The binder covers a mostly helical surface of its target, a BlaI/MecI/CopY family transcriptional regulator from Haliscomenobacter sp. It is an antibody Fv, numbered sequentially along each chain. Structures and outcomes here are all predictions, with no experiment behind them.

Target: MKNLPSPHNEGSTPTKSELEILHVLWQFGPSTVRTVNERLNEQREVNYSSTLKLMQLMEIKGLLQRDTNDRSHVYRPAENPEKVQTQVVNGLRDLAFGGSTSRLVMRALGDGSATPDELEEIKRLIEKMQKKG

Starting design: VH: DVQLQESGPSLVKPSQTLSLTCSVTGDSITSDDWSWIRKFPGNRLEYMGYVLYDGILFYNPSLKSRISITRDTSKNQYYLDLNSVTTEDTATYYCANIEDEYWGQGTLVTVSA VL: DIVLTQSPATLSVTPGNSVSLSCRASQSVEALLHWYQQKSHESPRLLIKYASILVSGIPSRFSGSGSGTDFTLSINSVETEDFGMYFCQQDFSDPFTFGGGTKLEIK

The two are predicted to dock like this:
């Protein structure tokens, strides 16, 4: 008997390991545990069993879905990247920046890692948001 | 309903190979991942190894390559072989799926001369 | 290997009282920590998976909490059928390991 469908993922930010798995799936599409593990091992050593167990947990948490055939062992993200990325940013803002969007953004930009092209894109976004204002 | 049952000898002599069978009913062994776990006298549990649905294996390094796990999908069984046993291998041996919701009832194997 | 240290080794309790059992990991296992009960002459029985998820069919008086290295199994209003051994187990890193167990016994 299959587990019941997981509830909606409310108020839970993916862990670092969970986000790494989501990135693989967003980049390469629906994948088996083996494929995800192989991609993770390109960057760091990750035990296959850890990937397996974590993806099973992620399905229970509603971050991943299996195909309708339980025997396929193919997983896909339950949400699009933008929704999950918004959850991560909101969690970081609340946890580390006291709910302040401006402090988060100032820290992200303040280390000088953004390229001139990225800064111009951000400037245009701010201008757009001020027009809707 | 998934059920697992261990079978094999209850007494093995030192230096011989301990061979156990886990018979699985209620689902195909290719639909899940399967493990062997043993419990020593004194209530210490050891995870011995596992075989995944696609055939990938893991063996606990503490068993120093004495362990082999195989399966026969046509009989819906998987197996444990533990070579060169000593009295320290006396334990109750369990088969279980890796998510650990299904366990066999366990079989006590005594290693003695 | 990740070492799981359970405490106390033995816990005596009067039925009806509540108890908490501790499991500490030698390094982070994130949420990949599970709790088992084993009664005499029986196979282990999974109670809590992934630190806090109650397994279907397990009474709601059982609960789990924690993440990383410090984990707790709680039993609210212990019943006579709850006495036995309790083990934690991690499957974050190979080899999977078990704690040494806590014996829950009648006071």

The light chain lies along the target helix running from Tyr48 to Ile60, where light Asp91 forms a salt bridge with target Lys53. Heavy CDR-H2 meets target Arg34, Tyr48 and His73. Each candidate is made from the baseline, the best design so far, and compared with it.

## Candidate 1: heavy Leu52Ile

Heavy Leu52Ile versus the baseline gives a large predicted advantage to the baseline. The leucine in CDR-H2 rests against target Tyr48; with isoleucine, no reliable complex emerges. The two are isomers, so this spot may be sensitive to shape.

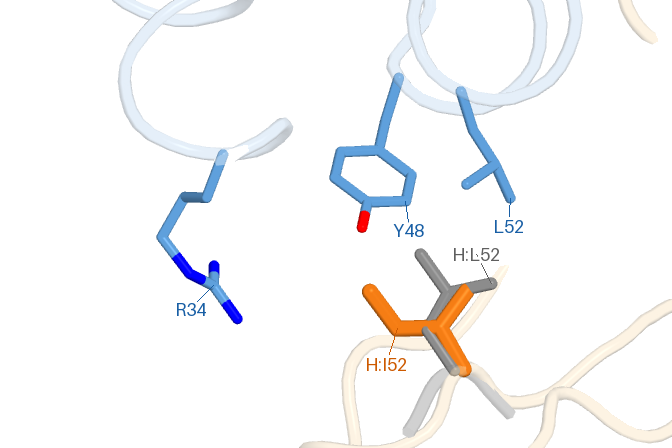
Heavy Leu52Ile near target Arg34, Tyr48 and Leu52, with the old side chain gray, the new one orange and target residues blue. Each close-up shows one of several predicted models, with close polar atoms joined by dashes; a bond that most other predictions lack is treated as absent in the text.

## Candidate 2: heavy Asp33Phe + light Glu30Val

With heavy Asp33Phe + light Glu30Val, the modelled interaction is severely undermined. Heavy Asp33 in CDR-H1 only grazes target Leu52 and Gln56, while light Glu30 in CDR-L1 hydrogen-bonds to target Ser17. The variant has no dependable placement. Added bulk or the lost bond could be responsible, but the substitutions cannot be judged separately.

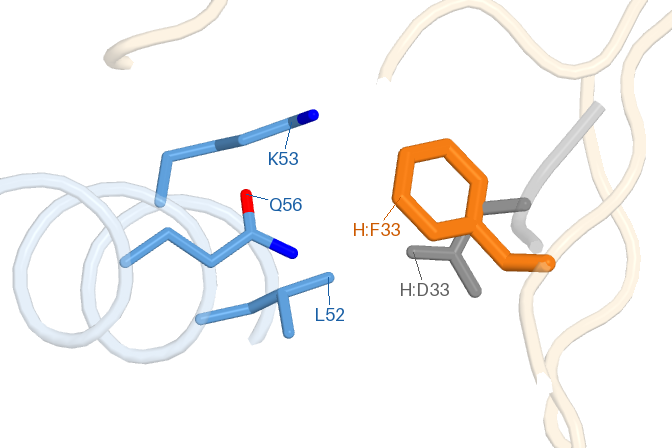
Heavy Asp33Phe beside target Leu52, Lys53 and Gln56.

## Candidate 3: light Leu32Tyr

Light Leu32Tyr signals a possible large loss of predicted affinity. This CDR-L1 leucine lies against target Lys53, and the variant's position on the target is uncertain. A long, rigid ring may not fit so close to the helix.

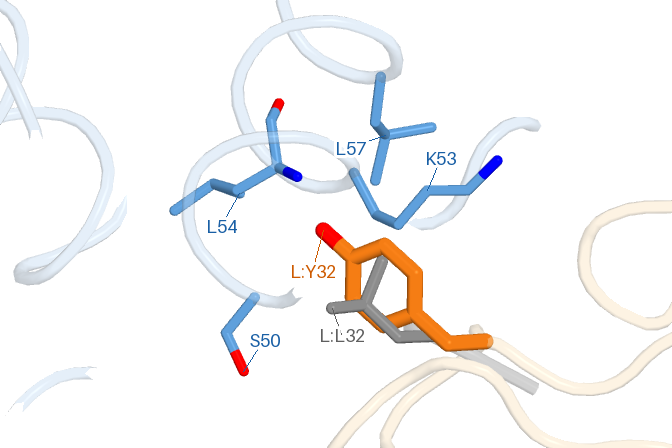
Light Leu32Tyr beside target Ser50, Lys53, Leu54 and Leu57.

## Candidate 4: light Tyr50Gln

For light Tyr50Gln, predicted binding deteriorates. The CDR-L2 tyrosine hydrogen-bonds to the backbone of target Lys53 and covers target Leu57 and Ile60. Glutamine yields no convincing complex, perhaps because it can hydrogen-bond but lacks a broad nonpolar face.

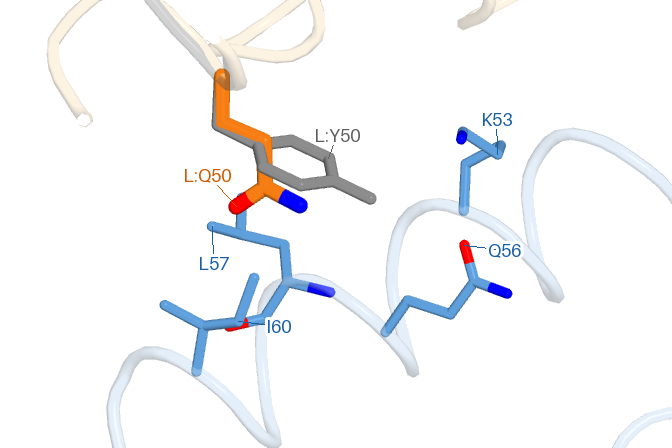
Light Tyr50Gln, overlaid on the baseline pose, with target Lys53, Gln56, Leu57 and Ile60.

## Candidate 5: light Tyr50Met

Light Tyr50Met is predicted to fall far below the baseline. Methionine is nonpolar, as target Leu57 and Ile60 are, but has no hydroxyl for the Lys53 backbone, and the placement is again unreliable. Both replacements together suggest that the site needs tyrosine's combination of ring and hydrogen-bond donor.

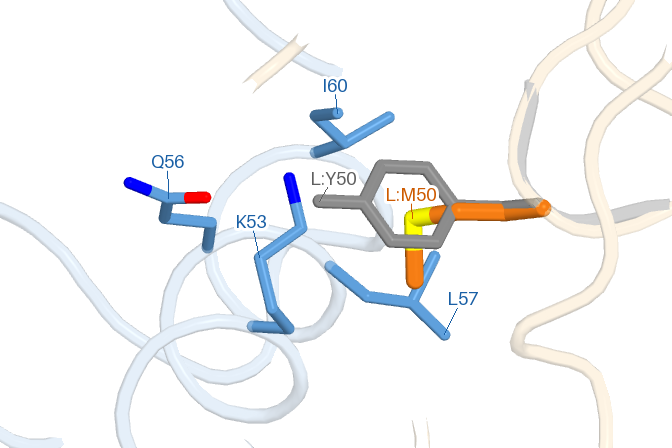
Light Tyr50Met, overlaid on the baseline pose, with target Lys53, Gln56, Leu57 and Ile60.

## Candidate 6: light Pro95Val

Light Pro95Val versus the baseline gives a large predicted advantage to the variant, which becomes the baseline. Neither residue at this CDR-L3 position holds a lasting contact with the target, so the effect is presumably indirect: removing proline may let the loop settle differently.

Heavy Phe58 now meets target Tyr48, and light Leu32 extends to target Ser50 and Leu54. Heavy Tyr50 stops packing against target Ser49, and the backbone of light Phe92 changes how it bonds to target Ser50.

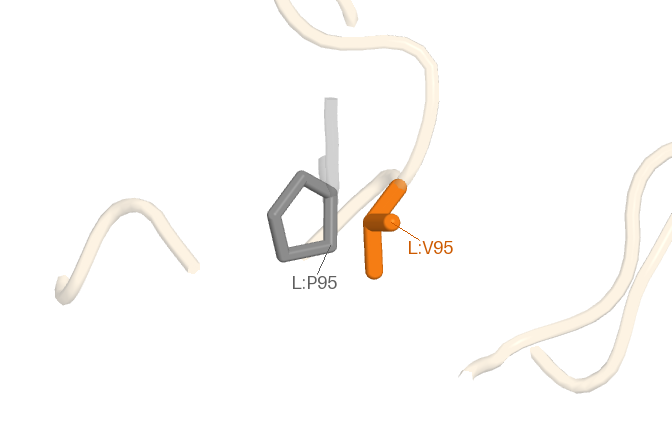
Light Pro95Val, with no target residue near enough to be drawn.

## Candidate 7: light Phe92Leu

With light Phe92Leu, the computed interaction is greatly weakened. This CDR-L3 phenylalanine sits against target Ser50, while its backbone bonds to target Ser49 and the Ser50 backbone. Leucine has only a backbone bond to Ser50, and light Asp91 loses its backbone bond to Ser49. The ring may help seat the whole loop.

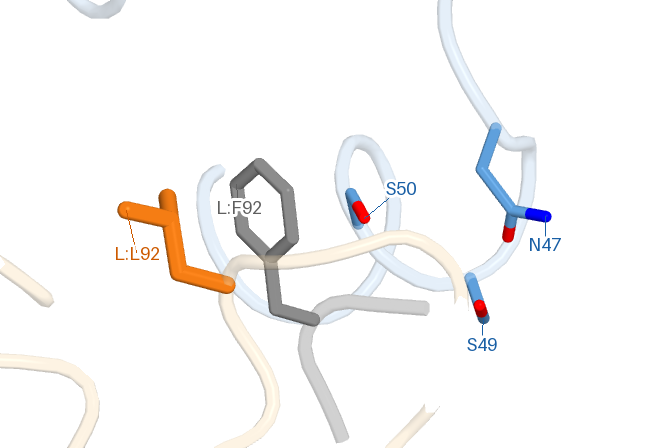
Light Phe92Leu beside target Asn47, Ser49 and Ser50.

## Candidate 8: light Asp91Trp

Light Asp91Trp raises the prospect of a large drop in modelled affinity. Tryptophan still touches target Lys53, but the salt bridge and the backbone bond to target Ser49 disappear. Light Glu30 and Leu32 also lose contacts. Packing apparently cannot replace a compact, negative partner for the lysine.

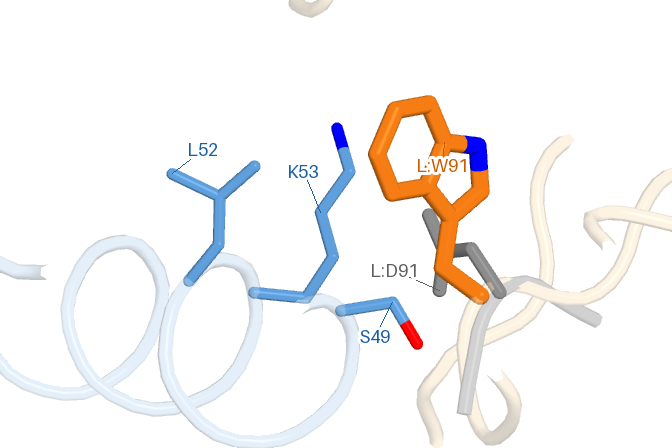
Light Asp91Trp beside target Ser49, Leu52 and Lys53.

## Candidate 9: light Phe96Leu

For light Phe96Leu, binding is expected to decline. The CDR-L3 ring lies against target Ser49, which leucine scarcely reaches, and light Phe92 loses its bond to the target Ser50 backbone. Leucine probably leaves this space underfilled.

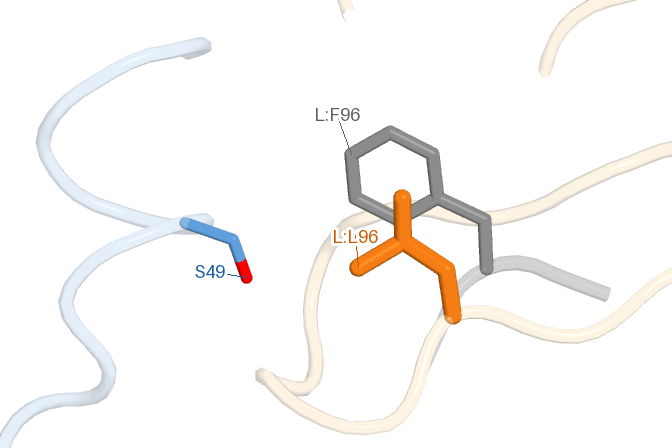
Light Phe96Leu beside target Ser49.

## Candidate 10: heavy Asp54Glu

Heavy Asp54Glu is predicted to stand above the baseline and is carried forward. The longer CDR-H2 side chain trades a salt bridge with target Arg34 for a hydrogen bond to target Tyr48. Heavy Tyr53 gains a bond to the target His73 backbone, while heavy Glu99 loses one to target Gln56. The extra reach may let the loop sit better, outweighing the ion pair.

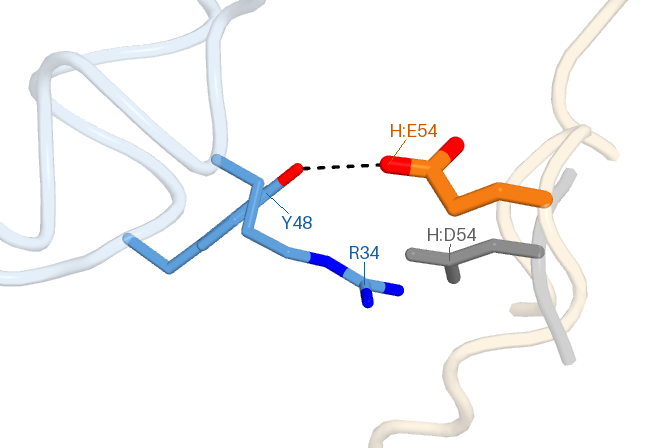
Heavy Asp54Glu beside target Arg34 and Tyr48.

## Candidate 11: light Leu32Tyr

Light Leu32Tyr versus the updated baseline gives the baseline a wide predicted advantage. Leucine now nestles among target Ser50, Lys53 and Leu54, and tyrosine again produces no trustworthy complex. The same result in two backgrounds strengthens the inference that space is limited.

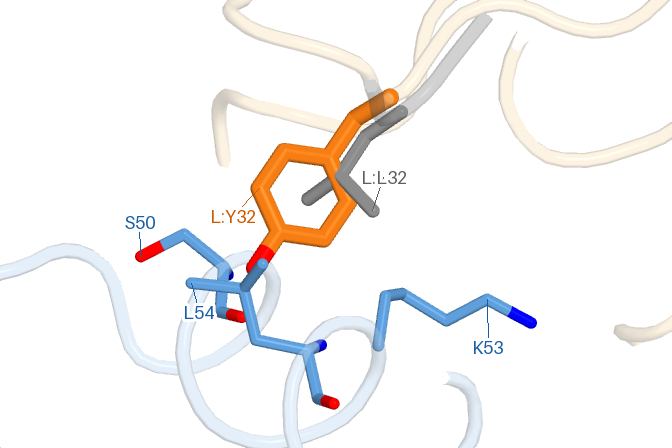
Light Leu32Tyr, overlaid on the baseline pose, with target Ser50, Lys53 and Leu54.

## Candidate 12: light Phe92Ile

With light Phe92Ile, the predicted interaction is sharply undermined. Packing against target Ser50 and backbone bonds to target Asn47 and Ser50 give way to a backbone bond to target Ser49. Contacts shift in both chains, and light Glu30 releases target Ser17. Like leucine, isoleucine seems unable to stand in for the flat ring.

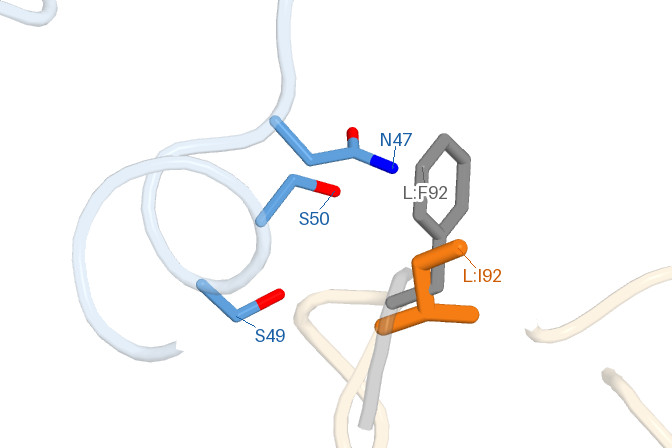
Light Phe92Ile beside target Asn47, Ser49 and Ser50.

## Candidate 13: heavy Leu52Val + light Phe96His

Heavy Leu52Val + light Phe96His points to a possible gain in predicted affinity, and both substitutions enter the baseline. Valine keeps the contact with target Tyr48, while histidine replaces packing against target Ser49 with a hydrogen bond. Heavy Ser31, heavy Ile98 and light Asp94 gain contacts with target His73, Lys53 and Asn47, respectively.

A polar ring plausibly suits the serine, but neither substitution can be credited alone. Valine branches next to the backbone as isoleucine does, so branching alone is unlikely to explain candidate 1.

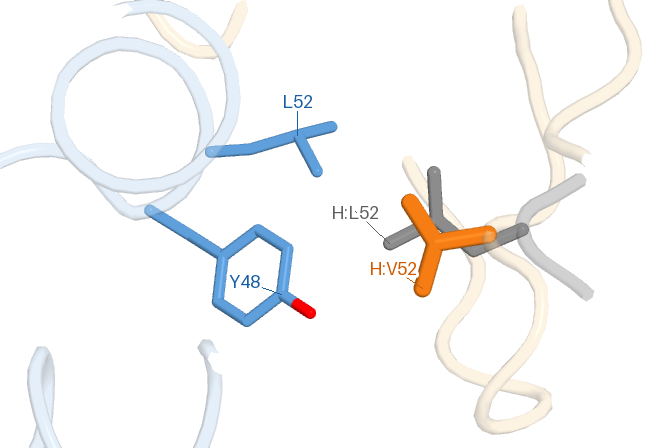
Heavy Leu52Val beside target Tyr48 and Leu52.

## Candidate 14: heavy Tyr53Trp + light Tyr50Gln

For heavy Tyr53Trp + light Tyr50Gln, modelled binding deteriorates greatly. The tyrosines engage target His73 and the Lys53 to Ile60 stretch, respectively, and without them no credible complex forms. The glutamine was already unfavorable alone, so tryptophan's own effect remains unknown.

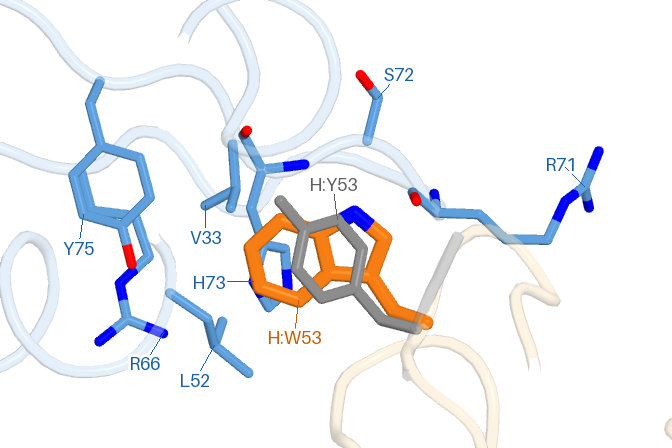
Heavy Tyr53Trp, overlaid on the baseline pose, among target residues including Arg66, Arg71 and His73.

## Candidate 15: heavy Tyr53Arg

Heavy Tyr53Arg is predicted to be about level with the baseline, which stays in place. Arginine still lies against target His73 and hydrogen-bonds to it, though no longer to its backbone. It also brings a positive charge near target Arg66, which may offset any benefit.

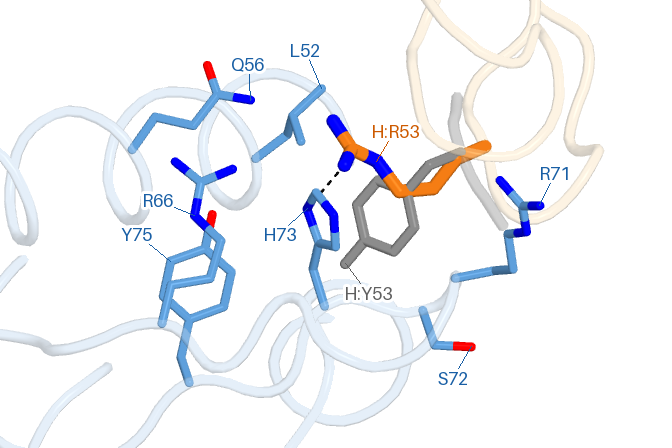
Heavy Tyr53Arg among target residues including Arg66, Arg71 and His73.

## The resulting design

The best design is candidate 13, carrying heavy Leu52Val + Asp54Glu and light Pro95Val + Phe96His. It has a confidently modelled interface and is predicted to bind far better than the start.

Final design: VH: DVQLQESGPSLVKPSQTLSLTCSVTGDSITSDDWSWIRKFPGNRLEYMGYVVYEGILFYNPSLKSRISITRDTSKNQYYLDLNSVTTEDTATYYCANIEDEYWGQGTLVTVSA VL: DIVLTQSPATLSVTPGNSVSLSCRASQSVEALLHWYQQKSHESPRLLIKYASILVSGIPSRFSGSGSGTDFTLSINSVETEDFGMYFCQQDFSDVHTFGGGTKLEIK

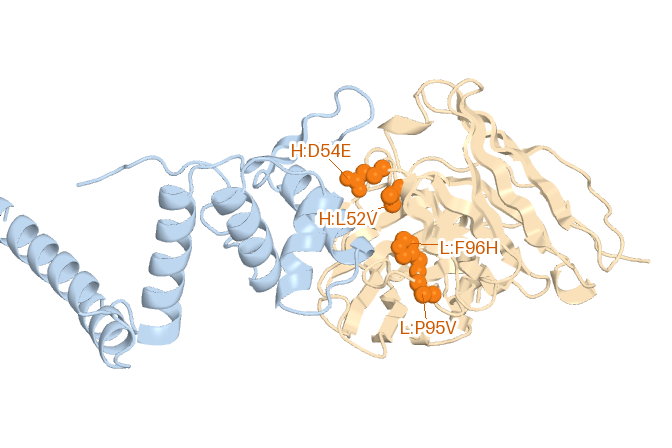
The final complex, with the target pale blue, the binder pale orange and the changed side chains as orange spheres.

Along the target helix, the predictions favor light Asp91 as a charged partner for Lys53, a compact light Leu32 beside it, and light Tyr50 to bond to the backbone and cover Leu57 and Ile60. Near target Ser49 and Ser50, they favor rings: phenylalanine at light 92 and, at light 96, phenylalanine or the histidine introduced together with heavy Val52. Behind these, light 95 does better as valine than as proline.

Around target Tyr48, they favor nonpolar packing from heavy Val52, Ile56 and Phe58, with a hydrogen bond from heavy Glu54. Target His73 accepts either tyrosine or arginine at heavy 53. The changes to avoid are isoleucine at heavy 52, bulky rings at light 32 or 91, and aliphatic or flexible replacements for the rings at light 50, 92 and 96.